Q: What is the target, and where is its site?

A: It is an alpha/beta hydrolase from Actinomycetota, possibly a single domain of the protein. The site combines a largely hydrophobic helical stretch near the N-terminus with helix and loop residues toward the C-terminus. All structures and outcomes here are computed predictions, untested by experiment.

Q: The target sequence is: MNAHRDRGPRLAQRALWWIADYLYAGWRQVRAFFSRADPRDFAEGDGSRAPVLIIPGVYEPWRFMLPLIRDLHGRGHPVHVVDPLRDNRVPVAAGARLVDEYLAARGLDGVVIVAHSKGGLIGKHVMSFGDSAPRVRAMVAISTPFGGSRYARFLLGSTLRSFSPRDATLSLLARSLDVNARIVSVFPRFDPHIPEGSELAGARNVRVETGGHFRVLAHPRAIAEVRRAASLARAGDEAAAGPGLDPGRDPGRDPHP

The starting 63-residue minibinder is: DDFWYIIANLNFDDDGYPYYTGPDDRKYYVTKSDLPPDVLRIFLDGLREVLPEDDFNDFERKL

Computed backbone of the complex, before any changes:
């Protein structure tokens, strides 16, 4: 019994986070379905910024991540998506080959991968074993099940069973430790999809004080970590936090007695 | 679109008051007027179904 080990979030907190996460994910799926955004809209930057490659999670078209794509592109980054991934139902190794081929075909170098969930497993696979591994400088992985999820076998059919903690691909990736120093693992305090968590030994691990598997993509801390990693890829220096914040909201109301 | 930002960043503080985290990483407390009535109803209905009655009543009082 681990009664003294964890002061985790209360039931009310987890319920709030889960409902909000469900609403967020539904909103993004609807917006992605109706989006007319074209990969070519984002492929050109201002010439001075590292290229960013986006890898979404399972059942996520790349347009699910459009707010982050638009933020990075608006800051001058070329932002690349791997359109043949579609909604990312292929095995991790197959997805990694598609990313690997994309990087080579476009001649991209100094790439920062920004990945969600399964996308981080794909990104690590490229960094560890891909012919294009030298093209990738770093990765920010958001809510990635690096150790799998015990819920995988029960949740979403055969595609998600590859996230079993005993999966051979996950075991292979777990033994690849040297790339972890170039990974930033960003994850929420509570992820209802990944009870094992997303900590990665040797990586920069950033726990965001929120809950939800999808909502973390929109959290200011997660966005700040993405922006930081993308800026550092070019100069080797720690990047200043970008402005981009909305300074106009008044936080004046505090309901506490 | 502002309410989707609130939904994406919604949290409880330690005393059970709802707030969202702004782009400046600060807390902005939420009232009923910050959410469209339909969205507010979805939250209240969902929380009522999953929370013990006392916890739900506590949340509703603080909103």
């Amino acid at each position: 019994m681990n009664a003294h080990r964890d002061r985790g979030p209360r039931l009310a907190q987890r319920a709030l986070w889960w409902i909000a996460d469900y609403l967020y994910a539904g909103w993004r799926q609807v917006r992605a379905f109706f989006s007319r955004a074209d990969p070519r809209d984002f492929a050109e930057g201002d010439g001075s910024r590292a290229p960013v490659l986006i890898i979404p999670g399972v059942y996520e078209p790349w347009r699910f991540m459009l707010p982050l794509i638009r933020d990075l592109h608006g800051r001058g980054h070329p932002v690349h998506v791997v359109d043949p991934l579609r909604d990312n139902r292929v095995p991790v190794a197959a997805g990694a080959r598609l990313v690997d081929e994309y990087l080579a075909a476009r001649g991209l170098d100094g790439v920062v991968i920004v990945a969600h969930s399964k996308g981080g497993l794909i990104g690590k696979h490229v960094m560890s074993f891909g012919d294009s591994a030298p093209r990738v400088r770093a990765m920010v992985a958001i809510s990635t099940p690096f150790g799998g999820s015990r819920y995988a076998r029960f949740l979403l059919g055969s595609t998600l069973r590859s996230f079993s903690p005993r999966d051979a691909t996950l075991s292979l990736l777990a033994r690849s430790l040297d790339v972890n120093a170039r990974i930033v693992s960003v994850f929420p305090r509570f992820d209802p999809h990944i009870p094992e968590g997303s900590e990665l030994a040797g990586a920069r691990n950033v726990r965001v004080e929120t809950g939800g598997h999808f909502r973390v993509l929109a959290h200011p801390r997660a966005i700040a970590e993405v922006r930081r990693a993308a800026s550092l890829a070019r100069a080797g220096d720690e990047a200043a936090a970008g402005p981009g914040l909305d300074p106009g909201r008044d936080p004046g109301r505090d309901p506490h007695p | 679109d502002d309410f989707w930002y609130i939904i994406a960043n919604l949290n409880f503080d330690d005393d059970g008051y709802p707030y969202y985290t702004g782009p400046d990483d600060r807390k902005y407390y939420v009232t009923k007027s910050d959410l469209p009535p339909d969205v507010l109803r979805i939250f209240l209905d969902g929380l009522r179904e999953v929370l013990p009655e006392d916890d739900f009543n506590d949340f509703e009082r603080k909103l």

Each variant is compared with the incumbent, the best design so far. Does N11H, in the binder's first strand, compromise binding?

A: The starting design has no reliable placement on the target, so contacts are unknown for all its residues, Asn11 included. Yes, the edit compromises predicted binding. The variant cannot be placed either, leaving the loss unexplained.

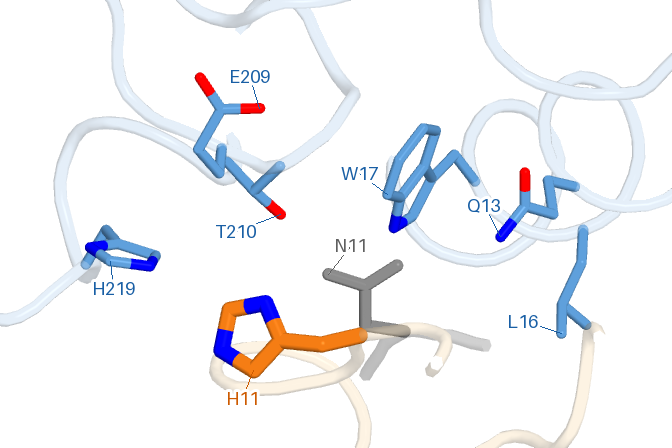
N11H is shown with the old side chain gray, the new one orange and target residues blue, including Gln13, Leu16 and Trp17. Here and below, any dashes link polar atoms that lie close in one sampled model; some don't hold up in repeat predictions, and the text doesn't count them.

Q: My colleague thinks Y28H, in the third strand, binds more poorly than the incumbent. Is that true?

A: Binder Tyr28 has no known partners yet. The prediction agrees with your colleague. Histidine offers a smaller, more polar ring, but no dependable pose shows why that matters.

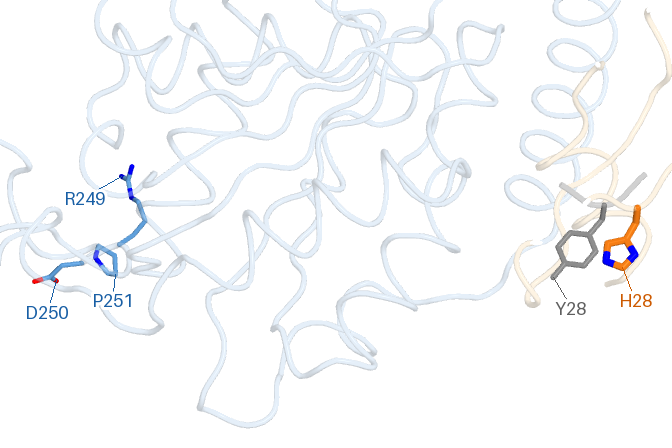
Y28H is shown with target Arg249, Asp250 and Pro251.

Q: Can you tell me whether I42M, in the second helix, makes a weaker binder?

A: What binder Ile42 touches is unresolved. The variant is not predicted to be weaker, just about equivalent. Methionine grazes target Leu23, perhaps too lightly to matter, and the edit is not kept.

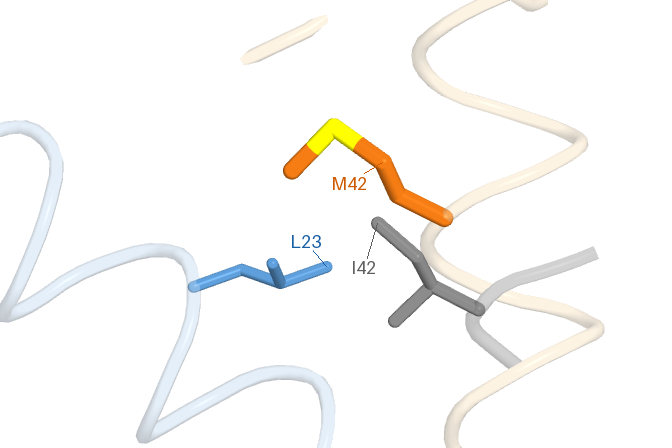
I42M is shown with target Leu23.

Q: Does D38E, in the same helix, compromise binding?

A: Binder Asp38's contacts are likewise unknown. No, predicted binding roughly matches the incumbent's. Glutamate lengthens the side chain while keeping its charge, and the placement stays uncertain.

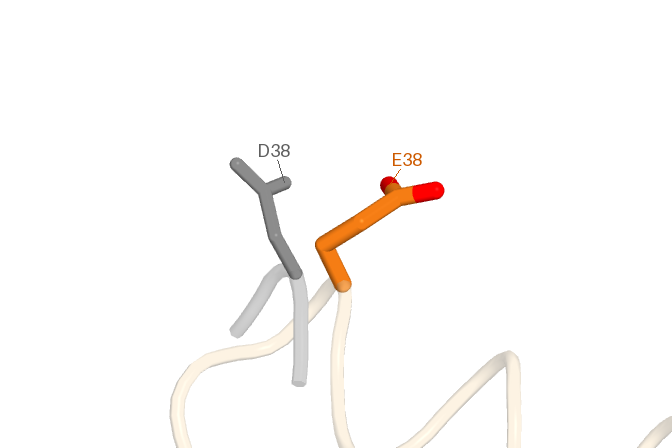
D38E is shown with no target residue near enough to draw.

Q: Is A8W, in the first helix, a poorer binder, as my colleague suspects?

A: Binder Ala8 cannot yet be located against the target. Yes, the variant is predicted to bind more poorly. The bulky indole may crowd its surroundings, though no trustworthy pose confirms this.

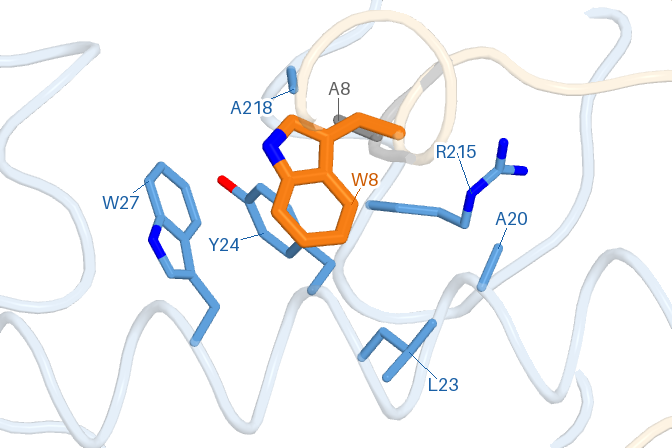
A8W is shown with target residues including Tyr24, Trp27 and Arg215.

Q: I wonder whether L10K, in the first strand, weakens binding.

A: Binder Leu10's partners are undetermined. Yes, modelled binding is weaker. The pose remains unsettled, so it is only a guess that a charge is unwelcome in place of this hydrophobic side chain.

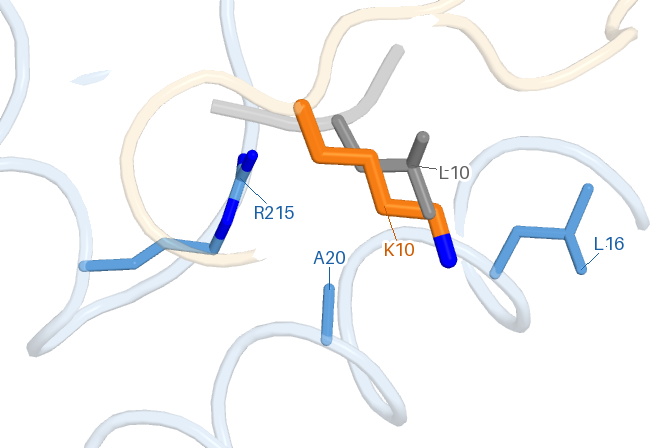
L10K is shown with target Leu16, Ala20 and Arg215.

Q: Does the loop edit D15L compromise binding?

A: Binder Asp15 has no assignable contacts. No, computed binding is about level with the incumbent's. Leucine finds no lasting partner on the target, which may be why it adds nothing.

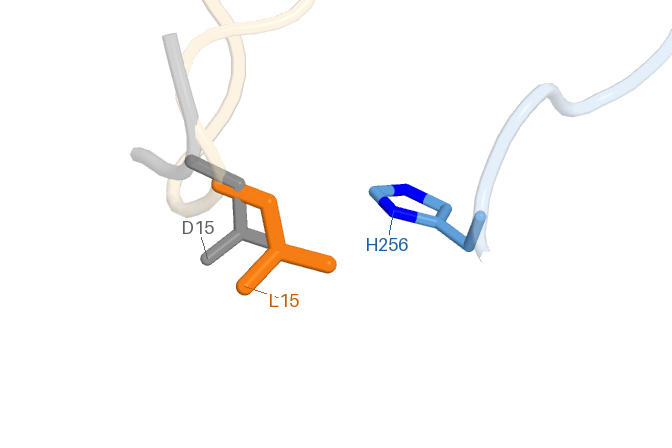
D15L is shown with target His256.

Q: My colleague expects A8T to bind more poorly. Does it?

A: This again replaces binder Ala8, with its unknown contacts. Yes, predicted binding is poorer, and the placement is still unclear. Both tryptophan and threonine lose here, suggesting a preference for a small, helix-friendly residue.

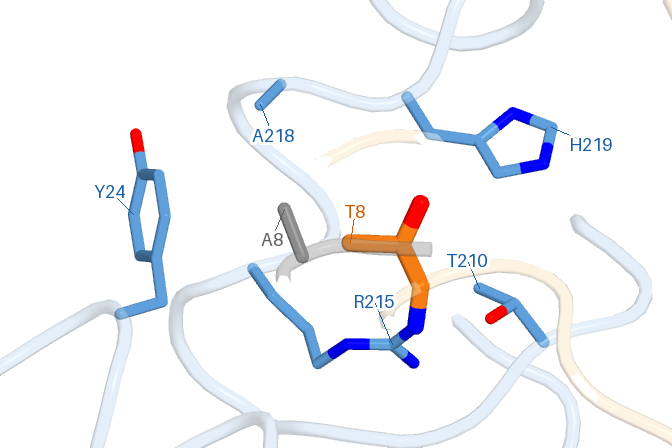
A8T is shown with target residues including Tyr24, Arg215 and Ala218.

Q: Would T21I, in the second strand, make a weaker binder?

A: Binder Thr21's neighbors on the target are uncertain. Expected binding is not weaker, just similar. Both side chains are beta-branched and suit strands, but there is no firm interface to interpret.

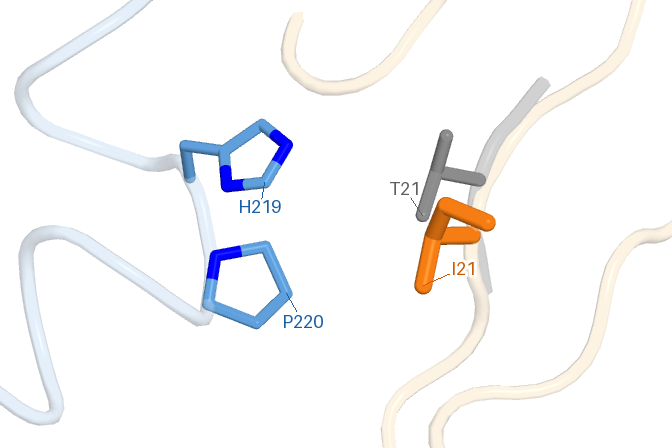
T21I is shown with target His219 and Pro220.

Q: Does F43W, in the second helix, compromise binding?

A: Binder Phe43 has no established contacts. Yes, the edit compromises modelled binding. No credible pose emerges, although the larger ring may be hard to accommodate. The starting design remains the incumbent.

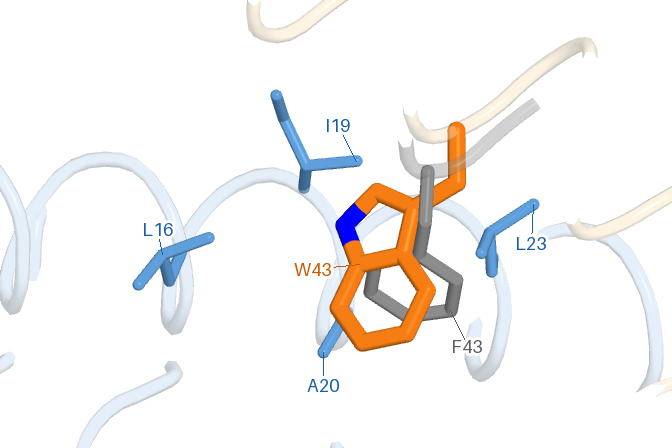
F43W is shown with target Leu16, Ile19, Ala20 and Leu23.

Q: Is my colleague justified in thinking F43L binds more poorly?

A: It replaces the same unplaced phenylalanine. No, it is predicted to bind far more strongly, and becomes the incumbent. The binder now has a defined pose, with its Leu43 against target Ile19. Taken with the tryptophan result, this suggests that a smaller hydrophobic side chain fits the target helix better than an aromatic ring.

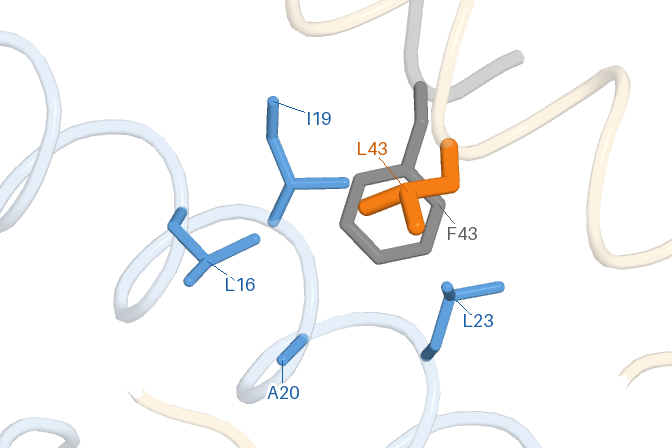
F43L is shown with target Leu16, Ile19, Ala20 and Leu23.

Q: Can you tell me whether adding D25M, in the third strand, weakens binding?

A: Binder Asp25 forms a salt bridge with target Arg221. Predicted binding is not weaker; it is far stronger, in fact, making F43L+D25M the incumbent. Methionine lies against target His219, Pro220 and Arg221, while binder Asn9 gains a hydrogen bond to the backbone of target Ala218. Flexible nonpolar packing and that bond probably outweigh the salt bridge, whose charges are costly to pull from water.

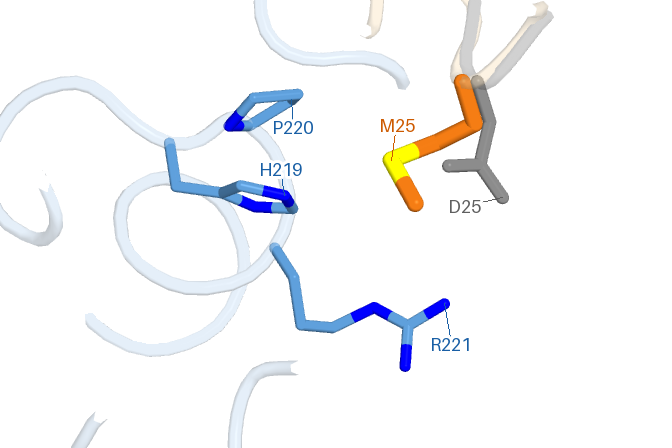
D25M is shown with target His219, Pro220 and Arg221.

Q: Does F12L, in the first strand, compromise binding?

A: Binder Phe12 rests on target Ala12, Gln13 and Leu16, with a backbone hydrogen bond to that glutamine. No, the edit is a predicted improvement and is carried forward. Leucine keeps those contacts. Elsewhere, binder Leu51, Pro52 and Phe59 gain packing with target Ala15, Leu11 and Leu16 respectively, while binder Met25 loses touch with target Arg221. The smaller side chain may let other hydrophobic residues settle onto the target helix.

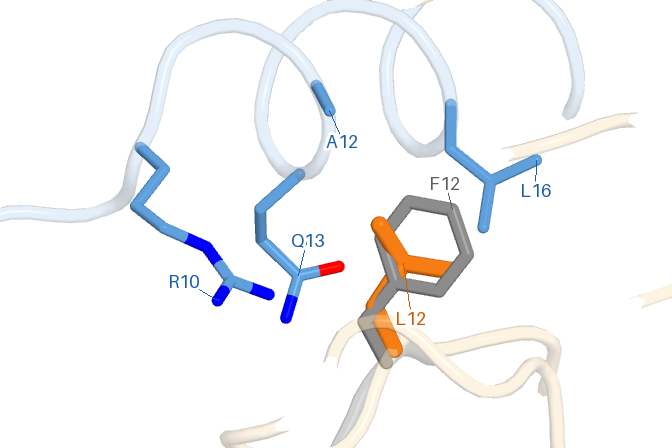
F12L is shown with target Arg10, Ala12, Gln13 and Leu16.

Q: My colleague thinks R26I, in the third strand, binds more poorly. Do you agree?

A: Binder Arg26 leans on target Pro251. No, computed binding is comparable, and the incumbent stays. Isoleucine makes no consistent target contact, so the arginine's packing probably contributes little.

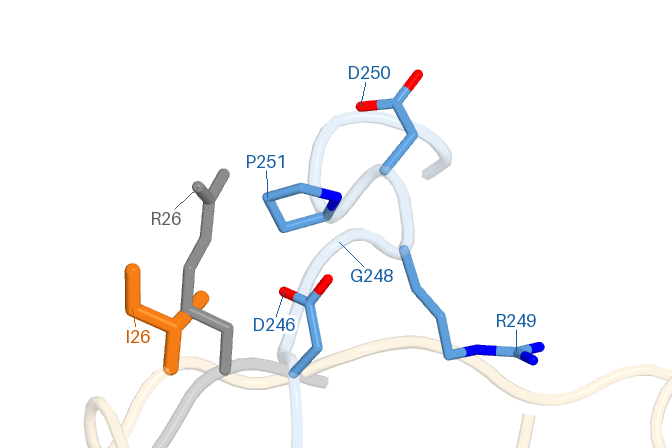
R26I is shown with target residues including Arg249, Asp250 and Pro251.

Q: I wonder whether the loop edit L51K makes a weaker binder.

A: Binder Leu51 nestles against target Leu11, Ala12 and Ala15. Yes, predicted binding is far weaker, and the edit is dropped. Lysine keeps no stable hold on the target, probably because its charge favors water over this nonpolar patch.

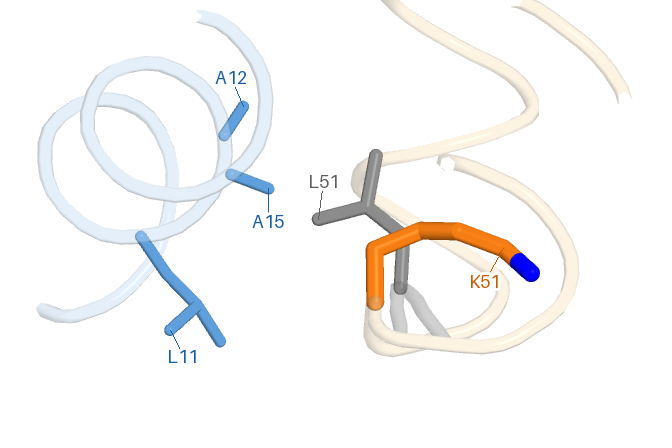
L51K is shown with target Leu11, Ala12 and Ala15.

Q: Which variant ranks best overall?

A: F12L+D25M+F43L ranks far above the start, with a confidently predicted interface. Its sequence is: DDFWYIIANLNLDDDGYPYYTGPDMRKYYVTKSDLPPDVLRILLDGLREVLPEDDFNDFERKL

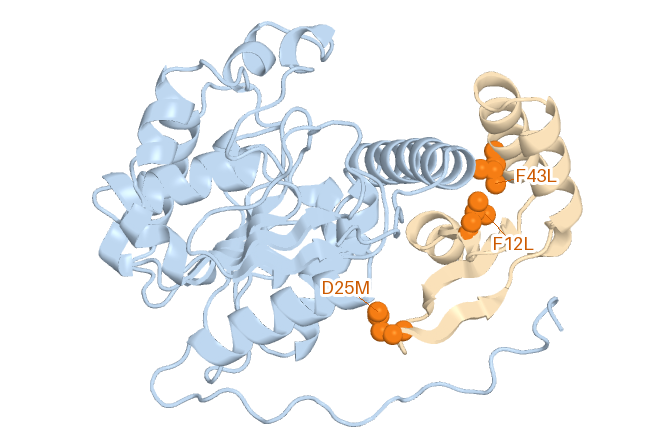
The whole final complex shows the target in pale blue and the binder in pale orange, with the F12L+D25M+F43L side chains as orange spheres.

Q: What does this target want from a binder?

A: The predictions favor hydrophobic coverage of the target's N-terminal helical stretch. Leucine beats phenylalanine at binder positions 12 and 43, and far outperforms lysine at 51. Binder Trp4, Ile7, Leu10, Ile42, Leu47, Val50 and Phe59 extend that surface. At binder position 25, nonpolar methionine against target His219 and Pro220 is favored over aspartate.

Polar contacts accompany the modelled packing: binder Ala8 and Leu10 make backbone hydrogen bonds to target Arg215, and binder Asn11 hydrogen-bonds to target Trp17.

The predictions argue against aromatic bulk at binder position 43 and lysine at 51. More tentatively, since those variants lack a reliable pose, they disfavor enlarging binder Ala8, lysine at 10, and histidine at 11 or 28.